Changing a nanobody against UPF0235 protein CR990_00020

The target is the bacterial UPF0235 protein CR990_00020: MTGAANADWLEENAEGLVLRIYVQPRASRNAVAGVHDSRLKLRLAAPPVDGAANKMCLKYLAKLLKRPKSDLEIISGASSRNKRIFCRVPDAAARRAAVNGLLDLAGQGRAEHFSGP

The starting binder is a nanobody, numbered sequentially along its chain: QVQLQESGGGLVQPGGSLRLSCAASGRTDDNYSMGWFRQAPGKGREFVASIIVRIGVTDYTDSVKGRFTISRDNAKNTMYLQMNNLKPEDTATYYCARVDANRLLRRPSDYDHWGQGTQVTVSS

Computed backbone of the complex, before any changes:
Amino acid sequence: MTGAANADWLEENAEGLVLRIYVQPRASRNAVAGVHDSRLKLRLAAPPVDGAANKMCLKYLAKLLKRPKSDLEIISGASSRNKRIFCRVPDAAARRAAVNGLLDLAGQGRAEHFSGP
Amino acid sequence: QVQLQESGGGLVQPGGSLRLSCAASGRTDDNYSMGWFRQAPGKGREFVASIIVRIGVTDYTDSVKGRFTISRDNAKNTMYLQMNNLKPEDTATYYCARVDANRLLRRPSDYDHWGQGTQVTVSS
């Protein structure tokens, strides 16, 4: 199984997606802010306390992925800005669509393909 | 009450392979994580690999990536560590461990239950 085929911060397996996230709290708005240090950087409109930032991180990612919050879990880094988050997407077609959507939001990072002339 | 029982250790030449098993008794769900640790003489327990049982997500220390594979057989309630291309520096007592959390955890203090250990010796 080839995980993270298009990005260092995104792996997939048969159960779903694993995301490597860098969280920047105290933002005026939630936003995807590119890729930093092999992590998808999220700016979050939340105070810098772990409970609030964690809830906002899951809420925002659920919106981006068009998945219910109950499908997402912080599996590593609950007390850190560097988090690993699992999103349950057992359907393979839905999983590939979610991957493509996240890559578009991230500005396609280090992808080798281009929309050439 | 959770009981963990390792098996599969032994003596092997460099480049060889072993598969360790960790049988867990008393579980009826999958809301836990399991790990493998190793301890060479005179050293502390070192993280090797972990798995979140419910979702199959794994983690490895850098020195074993590409050589070791952690896996689980749901029907047998057994975790495995397949160890390929073994090196003398892999020589250690290997321990399986468990924690009731769906998290990738690397510190021995993160785990609540431990097996007794199985010896792996890689020697030419």

Every structure and shift in binding described here comes from computation rather than measurement.

Were the binder to carry I52V, how would it fare against the starting design, our first template? Likely worse. Binder I52, in CDR2, rests against target I75, whereas the valine variant cannot be placed reliably on the target. Valine is one carbon smaller and may fall short of this hydrophobic partner. The template keeps isoleucine.

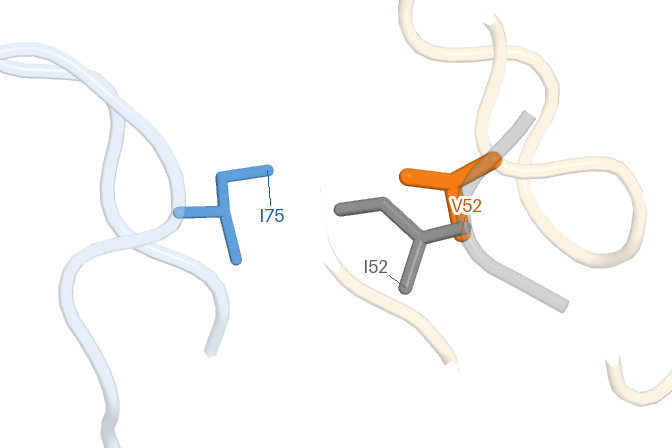
Binder change I52V beside target I75, with the old side chain gray, the new one orange and the target's residues blue. Here and below, any dashes link polar atoms that lie close in one sampled model; a bond that most other predictions lack is treated as absent in the text.

What happens to affinity with I52R+I55L+V57N+T58G, all in CDR2? Predicted affinity falls, and no dependable binding position emerges. In the template, binder I52 meets target I75, binder I55 meets target F86, and binder V57 meets target V18 and F86, while binder T58 only grazes target R84. Charged arginine and polar asparagine probably suit this greasy patch poorly, though the round cannot separate the changes.

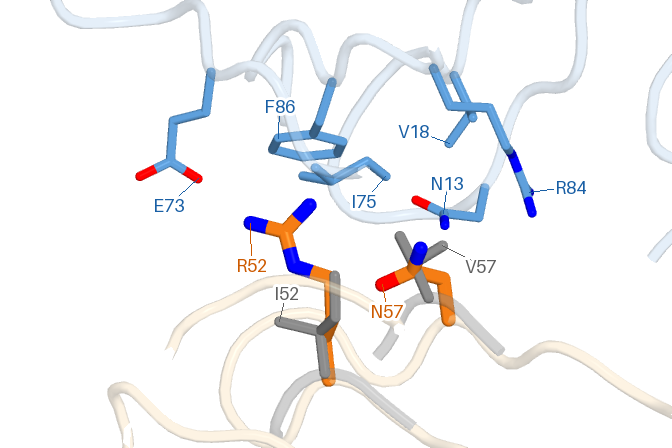
V57N and I52R overlaid on the template's pose, near target V18, I75 and F86.

How does I55Y rate as a change to the binder? Highly beneficial, most likely. The isoleucine lay against target F86 alone. Tyrosine keeps that contact, spreads onto target E73 and I75, hydrogen bonds to E73, and makes a backbone hydrogen bond to target N13. An aromatic ring with a polar tip seems well matched to a place where hydrophobic residues border an acid. This variant becomes the template.

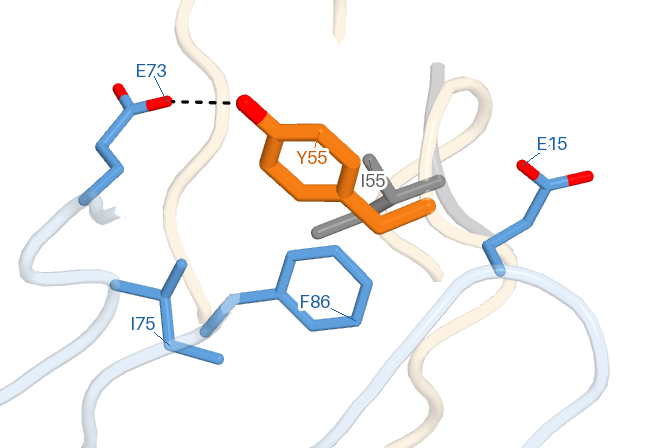
I55Y with target E15, E73, I75 and F86.

Does Y55P+G56F+N102L+L104G improve, impair or maintain binding? It is predicted to impair it severely, leaving no convincing complex. Proline removes the tyrosine's ring and hydroxyl. In CDR3, binder L104 pairs backbone to backbone with target I75 and leans on I75 and R84, and glycine has no side chain to do that leaning. Those losses plausibly matter most, since binder G56 and N102 only brush the target.

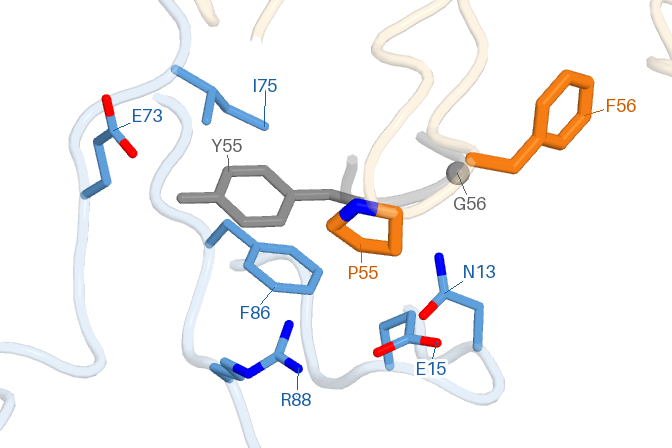
Y55P and G56F overlaid on the template's pose, near target N13, E73, I75 and F86.

Does the G56T variant hold the target more tightly? Seemingly not; its predicted grip stays similar. Binder G56 hardly reaches target N13, while threonine makes a backbone hydrogen bond to it. A new hydrogen bond need not bring a net gain, perhaps because its partners must first give up water. The template stays as it is.

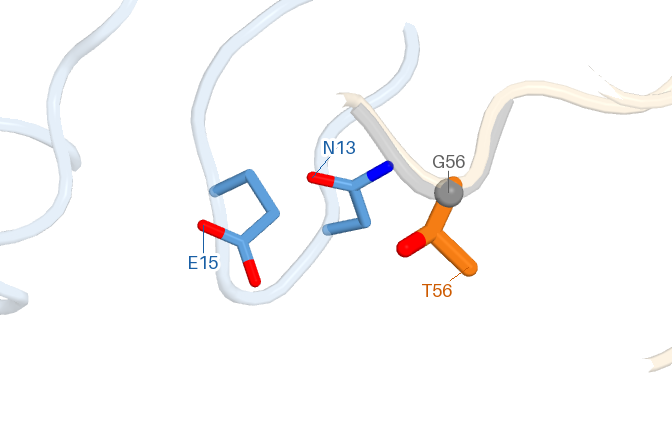
G56T with target N13 and E15.

How would a binder carrying I52V+D59F+R103I+L104V fare relative to the template? Likely far worse, and its placement is uncertain. Binder R103 forms a salt bridge with target E73, hydrogen bonds to the backbone of target I74 and lies against target I75. Isoleucine cannot supply those polar contacts. Binder I52 and L104, which also touch I75, both shrink, while binder D59 had only a glancing contact with target R84. Thinner coverage around I75 is a reasonable suspect.

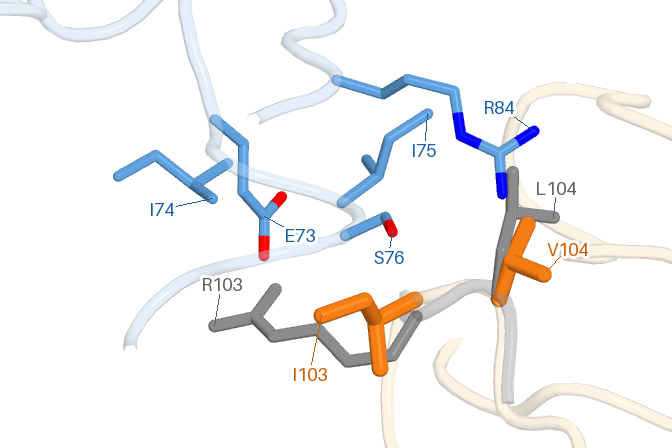
R103I and L104V overlaid on the template's pose, near target E73, I74, I75 and R84.

How does affinity respond to S33T+G56T+D110E? Predicted affinity rises, and all three changes enter the template. Binder T56 again makes its backbone hydrogen bond to target N13. Binder positions 33, in CDR1, and 110, in CDR3, have no lasting contact with the target before or after. Because G56T alone was about neutral, the gain seems to need at least one of its companions, but the contacts do not show why.

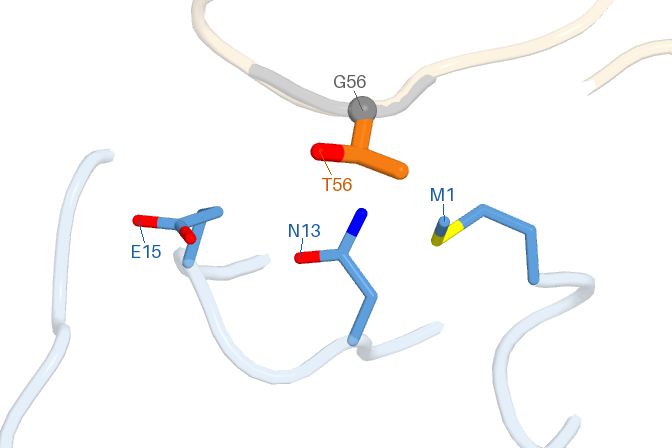
G56T with target M1, N13 and E15.

How should we rate Y55N+D59G+N102S+L104I? Very harmful, most likely, with no trustworthy bound arrangement. Asparagine can hydrogen bond, but lacks the broad ring that binder Y55 lays across target E73, I75 and F86. Serine shortens binder N102, which rests on E73, and isoleucine reshapes binder L104, now nestled against target I75, S76 and R84. Binder D59 has no persistent contact to lose. A poorer fit in both loops could explain the result.

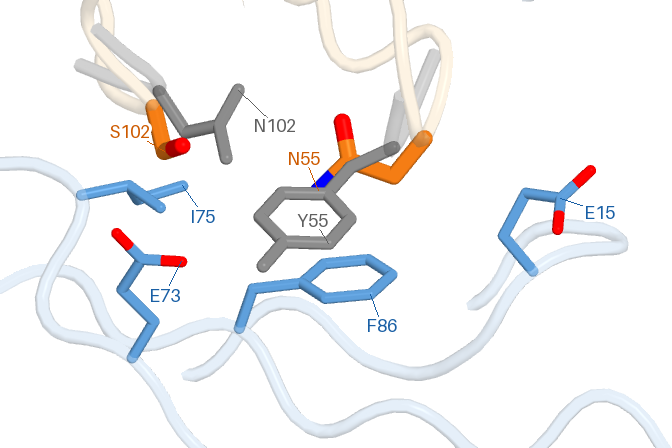
Y55N and N102S overlaid on the template's pose, near target E73, I75 and F86.

Would you expect D30N+Y32N+A101G+D112A to improve, impair or maintain binding? The prediction is that it improves, and the template takes all four changes. None of these binder positions, in CDR1 and CDR3, stays in touch with the target in either design, so direct contacts offer no explanation. Removing two negative charges or altering how the loops settle might help, but that is conjecture.

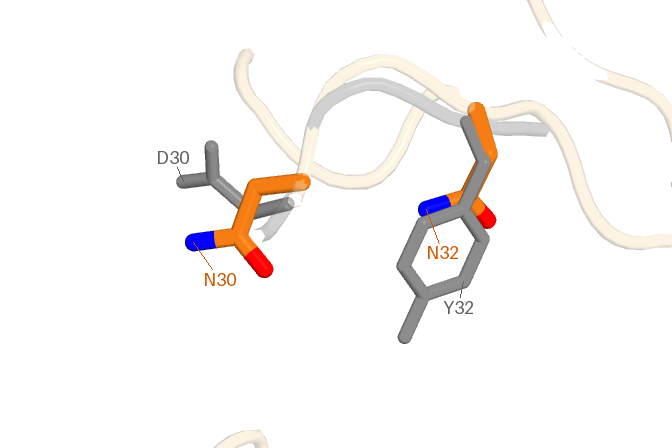
Binder changes D30N and Y32N, with no target residue near enough to draw.

Does V57T+N102L+L104F give a tighter hold? Seemingly not; the modelled grip loosens greatly, and no clear binding position remains. Threonine brings a hydroxyl to where binder V57 meets target V18 and F86. Leucine cannot reproduce the hydrogen bond that binder N102 now makes to target E73, and phenylalanine may crowd the place of binder L104 against target I75, S76 and R84. Any of these could contribute.

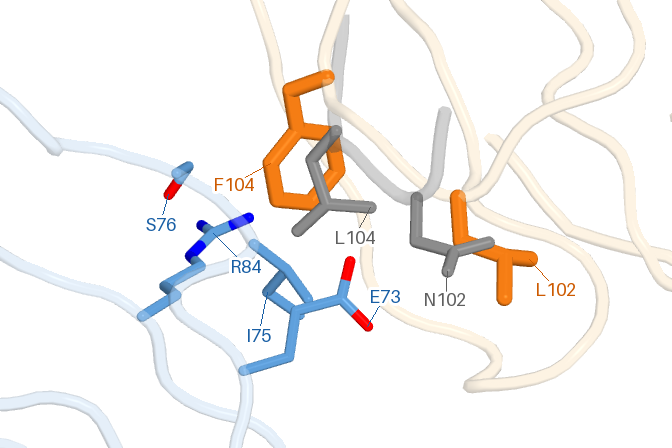
L104F and N102L with target E73, I75, S76 and R84.

Were the binder to carry I52L+Y55L+T56L+N102E, how would it compare with the template? Likely far worse, although much of the interface survives. Binder L52 still touches target I75, binder L55 and L56 keep their backbone hydrogen bonds to target N13, and L56 reaches target E15. But L55, while still against target F86, loses the tyrosine's contacts with target E73 and I75. Binder E102 only skims E73, where asparagine made a hydrogen bond, possibly because the two acids repel.

Elsewhere, binder V57 gains contact with target I75, and binder R54 forms a salt bridge with target E73 while approaching the like charge of target R88. The new contacts apparently do not repay the losses.

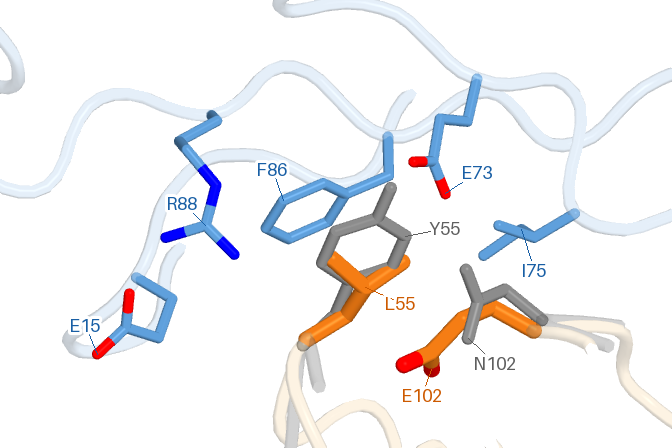
Y55L and N102E with target E73, I75, F86 and R88.

What does I52L+T58F+N102E+L104F do to affinity? Predicted affinity falls steeply, and the binder sits differently on the target. Binder F104 gives up the leucine's backbone pairing with target I75, lying instead against target R96 and V99 with a backbone hydrogen bond to target N100. Binder F58 makes a backbone hydrogen bond to target E12, while binder L52 and E102 leave target I75 and E73 for faint contacts elsewhere. The move probably reflects a spoiled original fit more than a useful second site.

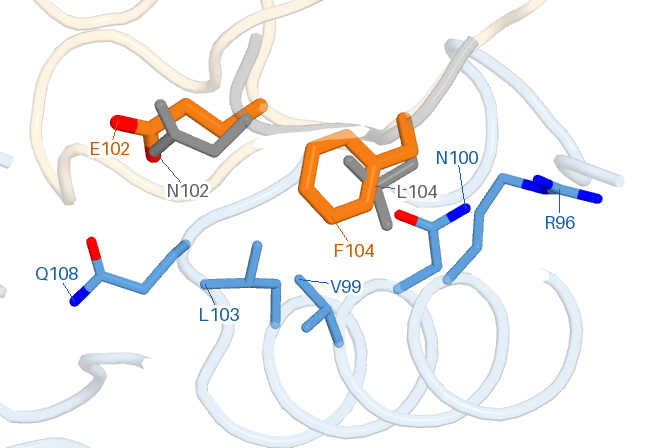
L104F and N102E near target R96, V99, N100 and Q108, with the template overlaid on the variant's pose.

How does V57T rate on its own? Very harmful, most likely. Valine sits against target V18 and F86, whereas threonine makes only marginal contact with them, and neighbouring binder T56 loses its backbone hydrogen bond to target N13. The two side chains have nearly the same shape, with a hydroxyl replacing a methyl. That points to polarity: a hydroxyl pays to shed water, and a hydrophobic surface offers little in return.

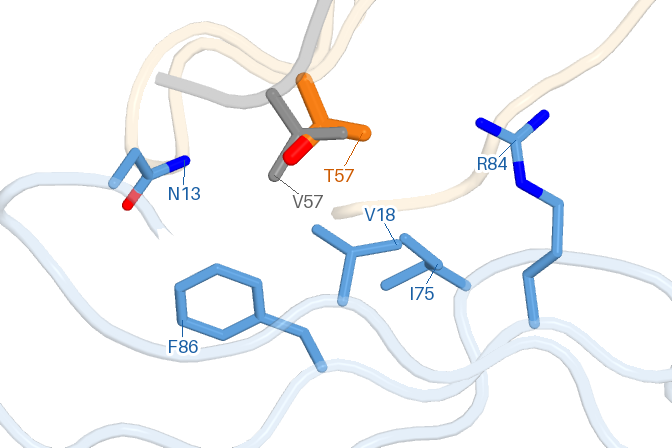
V57T with target N13, V18, I75 and F86.

Will I52L+R54K+Y55I+L104W improve, impair or maintain binding? It is expected to impair it greatly, and the variant finds no well-defined position. Binder R54 only grazes target E15, so there is little contact to lose there. Y55I, however, undoes the large gain that came with tyrosine. Both binder I52 and L104 also change shape against target I75, and tryptophan may be too bulky for the leucine's place.

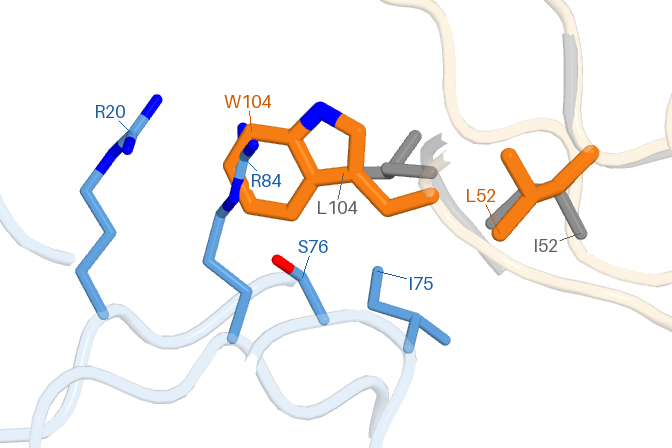
L104W and I52L overlaid on the template's pose, near target I75, S76 and R84.

Does the Y55F+V57E+L104M variant cling more tightly? Seemingly not; its computed grip is far looser, and where it sits is unresolved. Phenylalanine keeps the ring of binder Y55 but has no hydroxyl to offer target E73. Glutamate puts a charge where valine met target V18 and F86, and flexible methionine replaces binder L104. Given how threonine fared at position 57, the glutamate is a strong suspect, though this round does not isolate it.

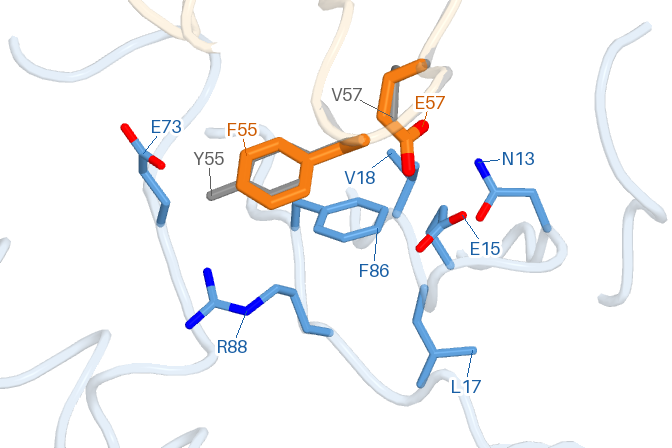
Y55F and V57E overlaid on the template's pose, near target V18, E73 and F86.

With Y55W+N102D+R103M+L104R, how would the binder fare against the template? Likely far worse, with no reliable picture of the complex. Aspartate puts a negative charge where binder N102 hydrogen bonds to acidic target E73, and arginine puts a positive one where binder L104 touches basic target R84. Repulsion is plausible at both. Binder R103 has only slight contact with target I75 in this template, and the larger ring at binder position 55 cannot be judged separately here.

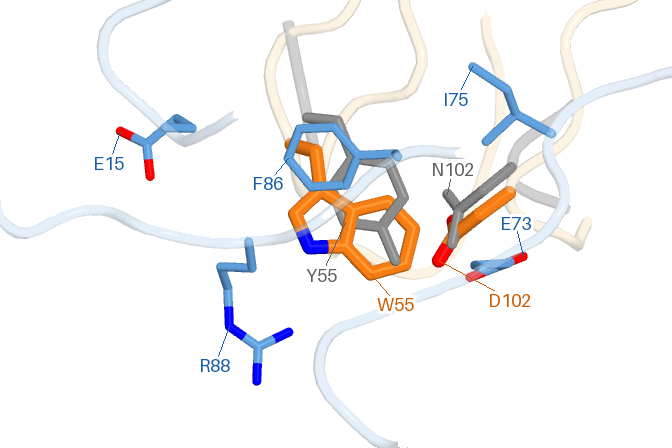
Y55W and N102D with target E73, I75, F86 and R88.

What, then, happens to affinity with Y55W alone? Predicted affinity falls. Tryptophan preserves the backbone hydrogen bond to target N13, a hydrogen bond to target E73 and the contact with target F86. It reaches target R88, but no longer lies snugly against E73 and I75. Tyrosine's advantage therefore seems to involve the fit of its ring as well as hydrogen bonding, and the template keeps it.

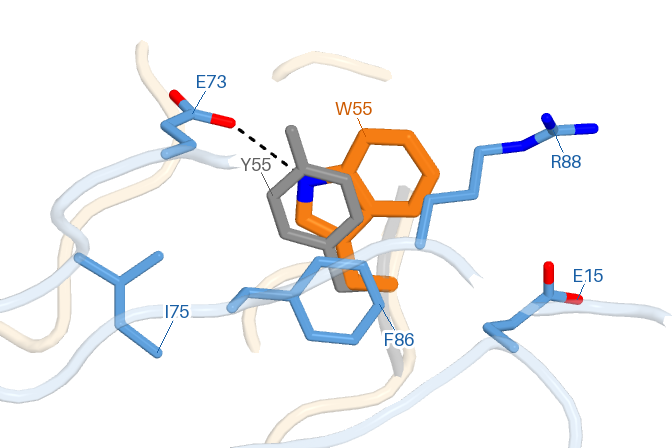
Y55W with target E73, I75, F86 and R88.

The best design overall carries D30N+Y32N+S33T+I55Y+G56T+A101G+D110E+D112A, has a confidently modelled interface, and is predicted to bind far better than the start: QVQLQESGGGLVQPGGSLRLSCAASGRTDNNNTMGWFRQAPGKGREFVASIIVRYTVTDYTDSVKGRFTISRDNAKNTMYLQMNNLKPEDTATYYCARVDGNRLLRRPSEYAHWGQGTQVTVSS

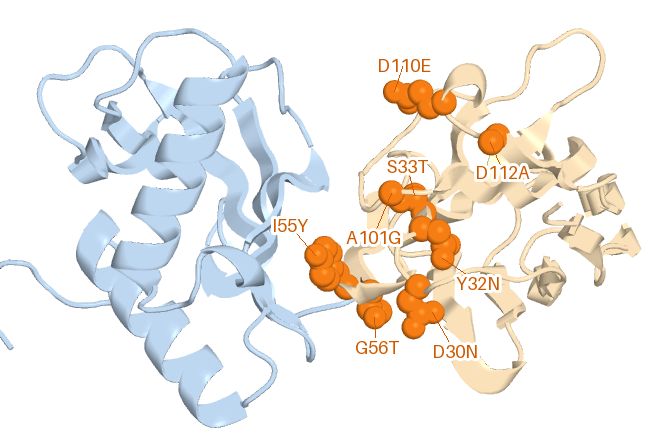
The final complex, with the target pale blue, the binder pale orange and the side chains that differ from the start as orange spheres.

So what does this target want? The predictions favor a binder whose CDR2 and CDR3 cover the strand surface around target V18, E73, I75, R84 and F86. Single changes give the clearest guidance: isoleucine over valine at binder position 52, against target I75; tyrosine over isoleucine or tryptophan at 55, spanning target E73, I75 and F86; and nonpolar valine over threonine at 57, against target V18 and F86. Binder Y55 and T56 add backbone hydrogen bonds to target N13.

In CDR3, the predictions favor neutral, polar N102 beside target E73, and L104 paired with the backbone of target I75, although these positions were only changed alongside others. Changes away from the contact surface can help too, for reasons the contacts leave open. What the predictions discourage is polarity on the hydrophobic patch, like charges facing target E73 or R84, and reshaping several of the side chains around target I75 at once.